# Side-chain changes in a nanobody against a DUF4911 protein

The starting design is a nanobody modelled against the helices and loops of a bacterial DUF4911 domain-containing protein. All structures and binding effects here are computed predictions, not experimental measurements.

Target sequence: MVILMQAMIMKWFKINKSDIALVQFIIEGYEGLATVSTIDPKVAILQVLIMPDFIKDAEGILHYLKDRFMMEEVPFQNARVSLC

Starting nanobody: QGQLVESGGGLVQPGGSLRLSCADAGDIDELSLLAWYRQAPGKERELVARILFTRYIHYADFVKGRFTISRDNAKSTLYLQMNSLKPEDTAMYYCARLDLSVEQRKRYDYWGQGTRVTVSA

Computed backbone of the complex, before any changes:
């Protein structure tokens, strides 16, 4: 099967554990512009998957969140180490 | 509350222009999304344009620079300027508003009743 799709954009963030549910609610509230997965709730690393056509919308949401929550973008390598 | 009232639709010749208005009564939250949708007979409703956070604008591909979404915050009014209209733009046009309630962890969608646009060949 051949799938012709635009590349998705992935970002990873370390946040406070107490903020996981609210941050996820805000990011996913706008009709699937981005999808959030919690890599490890004990370490509170979130994976945010962004559709390429909606990058600017998602960056606006992330900008809003960075002004209100502790959010540190981390490389995927660091997220895997935290899970171990 | 949160009533949306569209106006400005009508009959226009191809190549003509219309400006749609939507009174979006109520306070706009910084988390609000405002949009225009359209629905032609026998077709699914489709996005025309949206504004997120009163700032981030997205247009559907078929717009191709012909339409402009804007909002006058002082008047609480959302606009759609439609230029170079084509017969295929004939549809019912709807104003929509999406609010996120952080306190209730809930999404609220509001729709107007629509305004008809007819572009006669």
């Amino acid at each position: 099967m051949v799938i012709l799709m635009q590349a998705m954009i992935m970002k990873w963030f370390k946040i406070n554990k107490s903020d996981i549910a609210l941050v996820q609610f805000i990011i996913e509230g706008y009709e699937g512009l981005a999808t959030v997965s919690t890599i490890d709730p004990k370490v509170a690393i979130l994976q945010v998957l962004i559709m390429p056509d909606f990058i600017k919308d998602a960056e606006g949401i992330l900008h809003y969140l960075k002004d209100r929550f502790m959010m540190e973008e981390v490389p995927f390598q660091n997220a895997r180490v935290s899970l171990c | 509350q949160g009533q949306l009232v569209e106006s400005g639709g009508g009959l226009v010749q191809p190549g003509g222009s219309l400006r749609l208005s939507c009174a979006d009564a109520g306070d706009i939250d910084e988390l609000s999304l405002l949009a225009w949708y359209r629905q032609a007979p026998g077709k699914e409703r489709e996005l025309v344009a949206r504004i997120l956070f009163t700032r981030y604008i997205h247009y559907a591909d078929f717009v191709k620079g012909r339409f402009t979404i804007s909002r006058d915050n002082a008047k609480s009014t959302l606009y759609l300027q439609m230029n170079s209209l084509k017969p295929e733009d004939t549809a019912m046009y709807y104003c929509a508003r999406l609010d996120l309630s952080v306190e209730q962890r809930k999404r609220y969608d509001y729709w107007g009743q629509g305004t008809r646009v007819t572009v006669s060949a």

Numbering runs sequentially along each chain, without an antibody scheme. All three binding loops, the CDRs, meet target Tyr30. In CDR1, Glu30 also pairs with target Arg68. CDR2 lies along target Phe54, Asp57, Gly60, Ile61 and Tyr64, while CDR3 covers target Leu22, Phe25 and Ile26 and reaches the adjoining loop.

## Trial 1: arginine 105 to valine, arginine 107 to lysine

The predicted outcome of these CDR3 changes is a large loss of binding. Binder Arg105 originally rests on target Leu22, while Arg107 forms a salt bridge with target Glu31 and hydrogen-bonds to the target's Gly29 backbone. The variant cannot be placed reliably. Lysine keeps the charge but lacks arginine's branched bonding group, which may matter, although either change could be responsible.

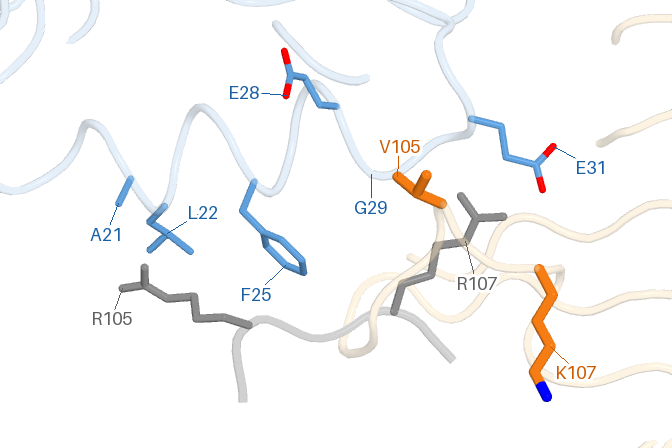
Arginine 105 to valine and arginine 107 to lysine, overlaid on the earlier pose near target Leu22 and Glu31, with old side chains gray, new ones orange and target residues blue. In every panel, a dashed line is a polar contact in that particular model; a bond that most other predictions lack is treated as absent in the text.

## Trial 2: leucine 98 to lysine, arginine 105 to leucine

As a result of these CDR3 changes, predicted affinity is neither gained nor lost. Binder Leu98 packs against target Tyr30, whereas lysine only grazes target Tyr30 and Glu31. Binder position 105 shifts from target Leu22 to Phe25, exchanging one nonpolar partner for another.

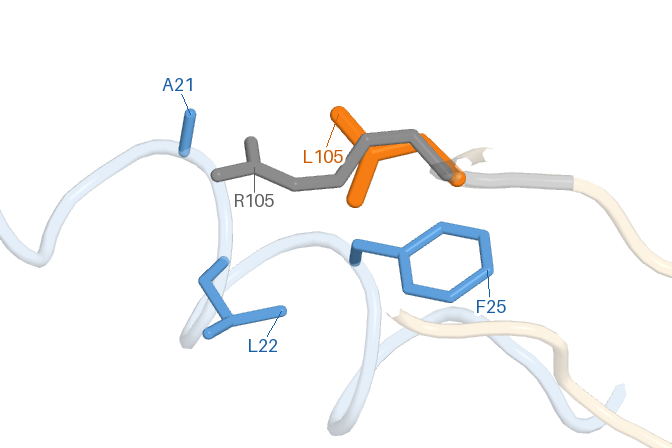
Arginine 105 to leucine, beside target Leu22 and Phe25.

## Trial 3: serine 32 to asparagine

The binder is altered in CDR1, serine 32 to asparagine. Its modelled grip stays much as it was. Neither polar residue touches the target steadily.

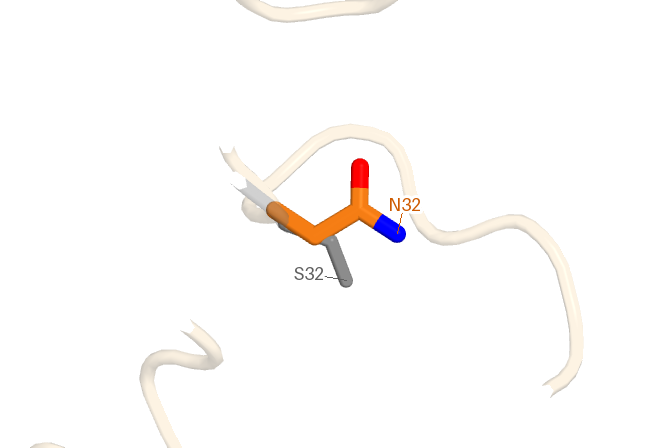
Serine 32 to asparagine, with no target residue close enough to draw.

## Trial 4: histidine 58 to arginine, valine 102 to proline

The computed outcome of this pair is a loss of binding. In CDR2, position 58 stays against target Phe54. In CDR3, position 102 leaves target Leu22 for Ile26 and Tyr64. Binder Arg50 loses target Phe54, and binder Arg107 loses its backbone hydrogen bond. Proline's rigid ring may distort the loop, but its effect is not isolated.

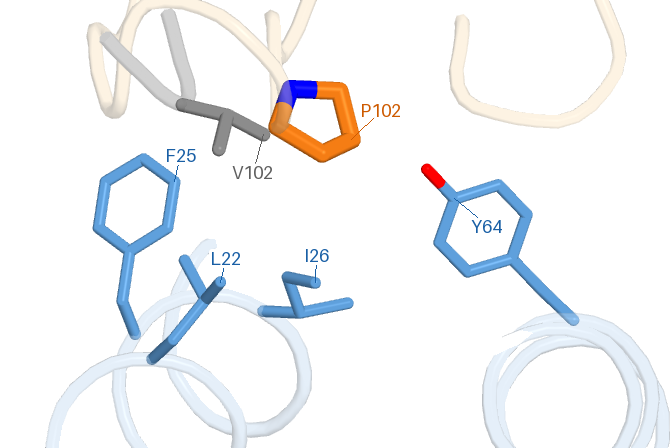
Valine 102 to proline, among target Leu22, Ile26 and Tyr64.

## Trial 5: histidine 58 to arginine, arginine 105 to leucine

As a result of these changes, expected affinity is essentially unchanged. Binder Arg58 keeps target Phe54, adding a salt bridge to target Asp57 and a hydrogen bond to the target's Asp53 backbone. Binder Leu105 touches target Phe25 as well as Leu22. Contacts lost by binder Arg50, Leu52 and Arg107 may offset these additions.

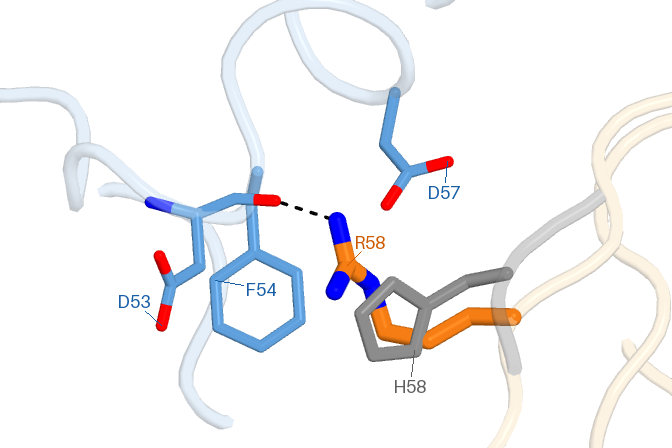
Histidine 58 to arginine, beside target Asp53, Phe54 and Asp57.

## Trial 6: phenylalanine 53 to histidine, arginine 107 to leucine

The binder is altered in CDR2 and CDR3. Its predicted grip is thereby greatly loosened, and no dependable pose emerges. Binder Phe53 normally covers target Gly60, Ile61 and Tyr64, a patch that probably suits polar histidine less well. Leucine, meanwhile, cannot replace arginine's salt bridge to target Glu31. Either loss could be decisive.

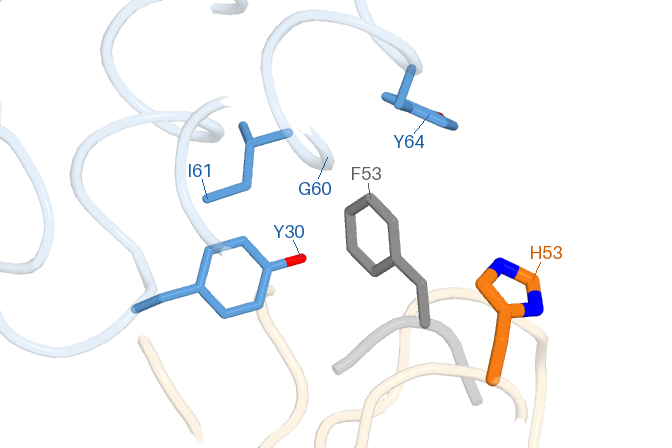
Phenylalanine 53 to histidine, overlaid on the earlier pose near target Gly60, Ile61 and Tyr64.

## Trial 7: valine 102 to leucine

The predicted outcome of valine 102 to leucine is a gain in binding. Valine reaches only target Leu22, whereas the longer leucine spans target Leu22, Phe25 and Ile26. Fuller coverage of this hydrophobic helix face appears to outweigh the loss of binder Arg107's hydrogen bond. This variant replaces the start as the running best.

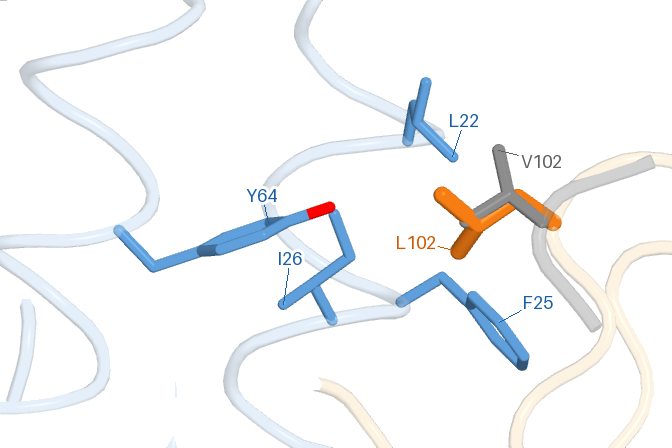
Valine 102 to leucine, beside target Leu22, Phe25 and Ile26.

## Trial 8: serine 32 to asparagine, arginine 55 to glycine

As a result of these changes, computed affinity is gained. Binder Asn32 now brushes target Tyr30, while CDR2 position 55 has no steady contact before or after. Binder Leu31, Thr54 and Tyr56 pick up target Ile26, Gly60 and Asp57 respectively, and some other CDR2 contacts lapse. Asparagine alone makes little difference in trial 3, so glycine may be letting CDR2 resettle, though the background differs. Both changes carry forward.

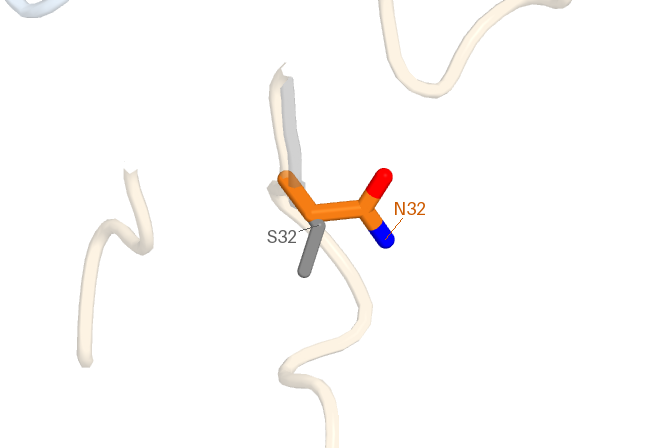
Serine 32 to asparagine, with no target residue within drawing range.

## Trial 9: leucine 31 to aspartate

The binder is altered in CDR1, leucine 31 to aspartate. Its modelled grip is thereby loosened severely, leaving no trustworthy pose. Leucine lies against target Ile26 and Tyr64 and makes a backbone hydrogen bond with target Tyr30. Burying a charge among these side chains is probably costly.

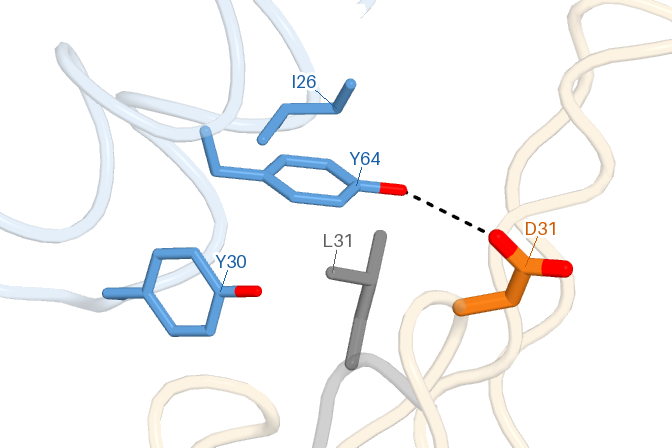
Leucine 31 to aspartate, with target Ile26, Tyr30 and Tyr64.

## Trial 10: threonine 54 to serine, arginine 105 to leucine

The expected outcome of this pair is a loss of binding. Binder position 54 still meets target Gly60, position 105 trades target Leu22 for Phe25, and binder Leu33 leaves target Tyr30. Since binder Leu105 is tolerated in earlier pairs, losing threonine's methyl group is a plausible but unproven cause.

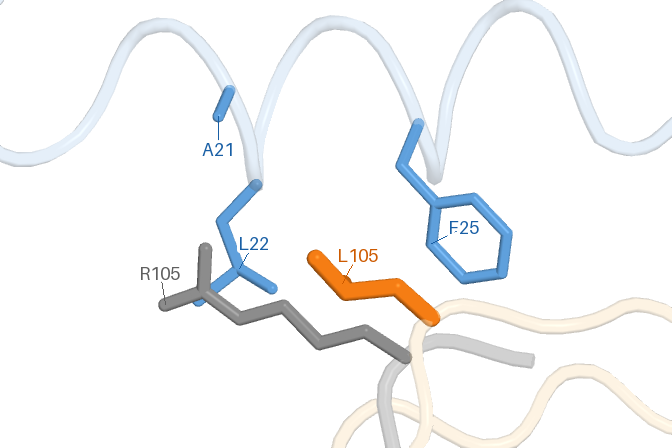
Arginine 105 to leucine, near target Ala21, Leu22 and Phe25.

## Trial 11: aspartate 29 to leucine, glutamine 104 to threonine

As a result of these CDR1 and CDR3 changes, predicted affinity is gained. Neither position contacts the target steadily, before or after. Elsewhere, binder Asn32 gains a backbone hydrogen bond with target Tyr30, and binder Arg107 recovers its bond to target Gly29. The benefit may come indirectly, through loop shape. Both changes enter the running best.

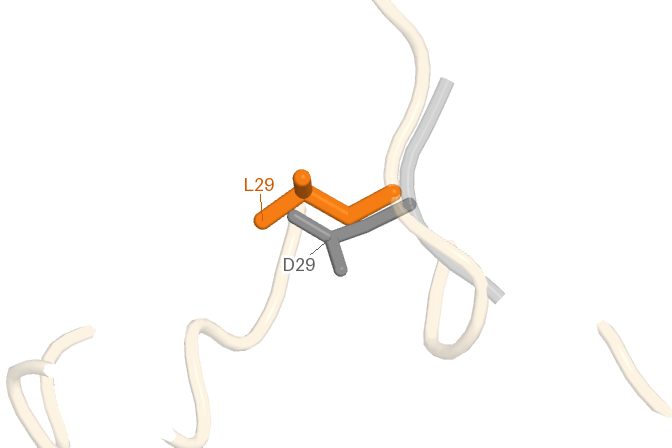
Aspartate 29 to leucine, with no target residue near enough to show.

## Trial 12: leucine 100 to tryptophan

The binder is altered in CDR3, leucine 100 to tryptophan. Its computed grip is thereby loosened sharply. Tryptophan keeps leucine's contacts with target Phe25, Gly29 and Tyr30 and adds Ile26. However, binder Leu102 loses that same isoleucine, and binder Asn32 loses its hydrogen bond. The bulky ring seems to crowd its neighbours.

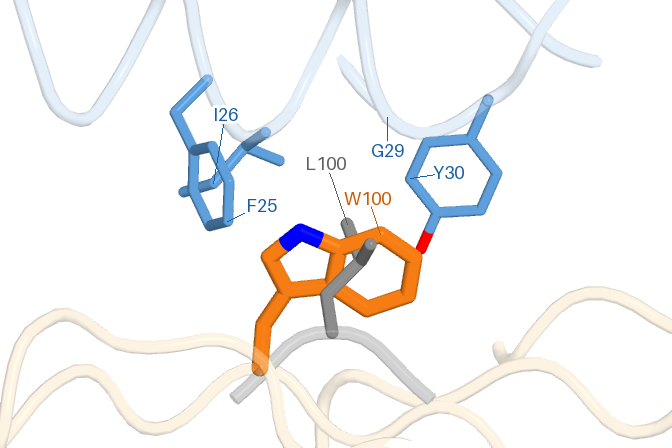
Leucine 100 to tryptophan, against target Phe25, Ile26, Gly29 and Tyr30.

## Trial 13: lysine 106 to arginine

The predicted outcome of lysine 106 to arginine is no real change in binding. Both positively charged CDR3 side chains merely skim target Phe25. The hydrogen bonds of binder Asn32 and Arg107 disappear, suggesting that neither is essential. The running best stands.

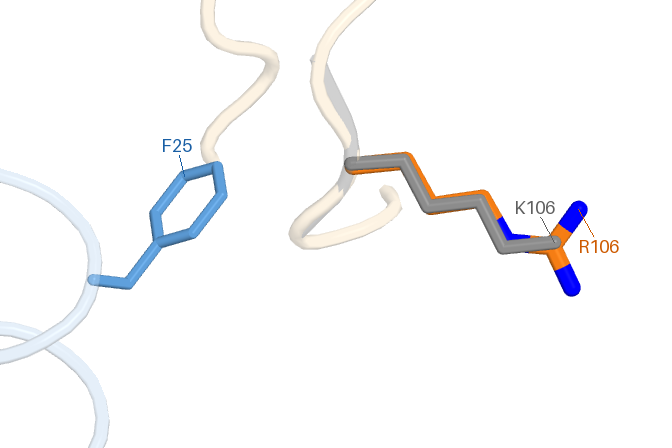
Lysine 106 to arginine, near target Phe25.

## Trial 14: threonine 54 to tyrosine, tyrosine 56 to glutamate

As a result of these CDR2 changes, modelled affinity is lost. Binder Tyr54 keeps target Gly60 and adds a hydrogen bond to the target's Asp57 backbone. Binder Glu56 retains contact with target Lys56 and Asp57 but brings negative charge close to that aspartate. Repulsion is a reasonable explanation, though the tyrosine could contribute.

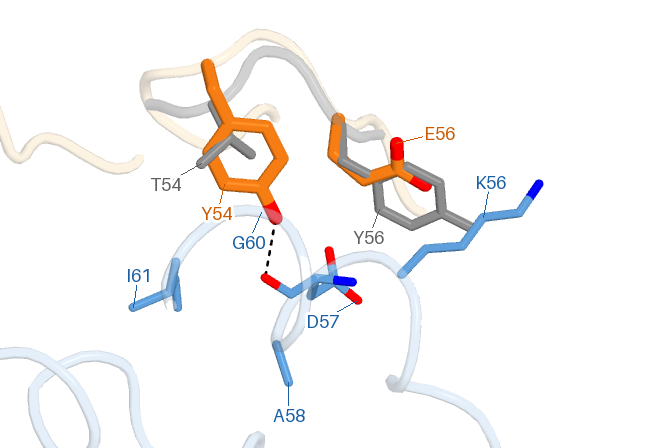
Threonine 54 to tyrosine and tyrosine 56 to glutamate, beside target Lys56, Asp57 and Gly60.

## Trial 15: phenylalanine 53 to alanine, tyrosine 56 to arginine

The binder is altered at two aromatic CDR2 positions. Its expected grip is thereby loosened drastically, and its placement becomes uncertain. In the running best, Phe53 meets target Tyr30, Ile61 and Tyr64, while Tyr56 lies over target Lys56 and Asp57. Alanine probably leaves a hydrophobic gap, but arginine's share is unknown.

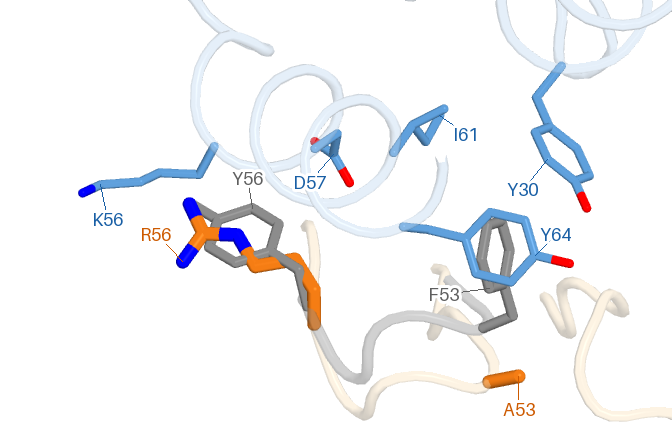
Phenylalanine 53 to alanine and tyrosine 56 to arginine, overlaid on the earlier pose near target Tyr30, Asp57 and Tyr64.

## Trial 16: threonine 54 to glycine

The computed outcome of threonine 54 to glycine is a large loss of binding. Contact with target Gly60 vanishes, binder Tyr56 leaves target Lys56, and binder Asn32 loses its hydrogen bond. Because the target's glycine has no side chain, the binder may need to supply one. Added loop flexibility could also hurt.

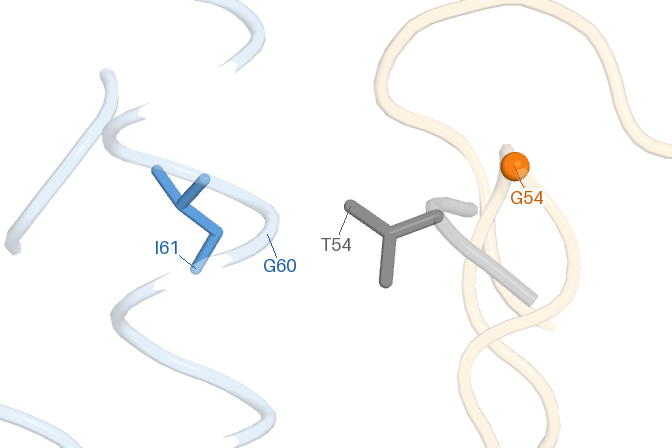
Threonine 54 to glycine, opposite target Gly60 and Ile61.

## Trial 17: leucine 33 to isoleucine, leucine 102 to phenylalanine

As a result of these CDR1 and CDR3 changes, much predicted affinity is lost. Binder position 33 keeps target Tyr30, and position 102, now touching only target Ile26 as leucine, adds Leu22 as phenylalanine. Binder Asn32 loses its hydrogen bond, but the contacts do not explain so large a drop.

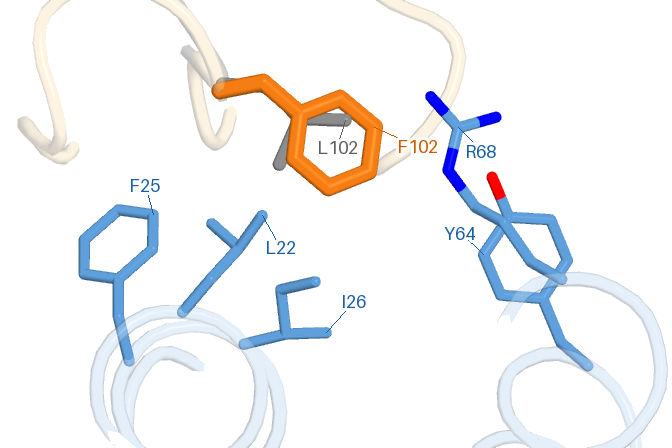
Leucine 102 to phenylalanine, among target Leu22, Phe25, Ile26 and Tyr64.

## What this target wants from a binder

The overall best comes from trial 11 and carries Leu29, Asn32, Gly55, Leu102 and Thr104. It is predicted to bind far better than the start, with moderate confidence in the interface.

Final nanobody: QGQLVESGGGLVQPGGSLRLSCADAGDILELNLLAWYRQAPGKERELVARILFTGYIHYADFVKGRFTISRDNAKSTLYLQMNSLKPEDTAMYYCARLDLSLETRKRYDYWGQGTRVTVSA

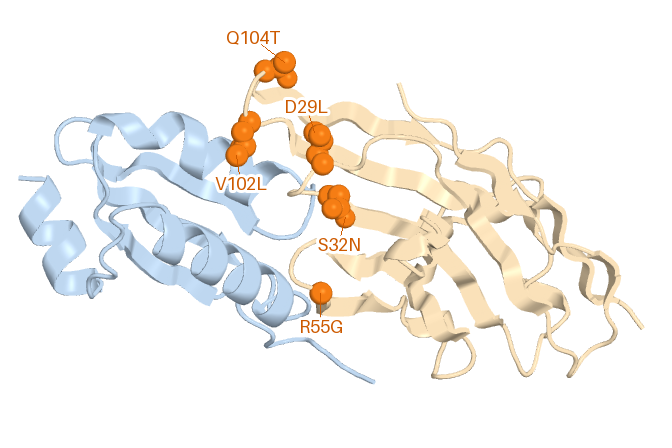
The final complex, with the target pale blue, the binder pale orange and side chains that differ from the start as orange spheres.

The predictions favor hydrophobic packing around target Tyr30 and the nearby helices, supplied by binder leucines 31, 33, 52, 100 and 102 and aromatic Phe53. They also favor binder Thr54 against target Gly60 and an uncharged aromatic at binder position 56. Salt bridges complete the interface, joining binder Glu30, Arg50 and Arg107 to target Arg68, Asp57 and Glu31 respectively.

On the binder, the predictions most clearly disfavor negative charge at 31, tryptophan's bulk at 100 and glycine at 54. Paired changes add more tentative warnings against replacing Phe53 or Arg107, placing an acid at 56, or putting proline or phenylalanine at 102.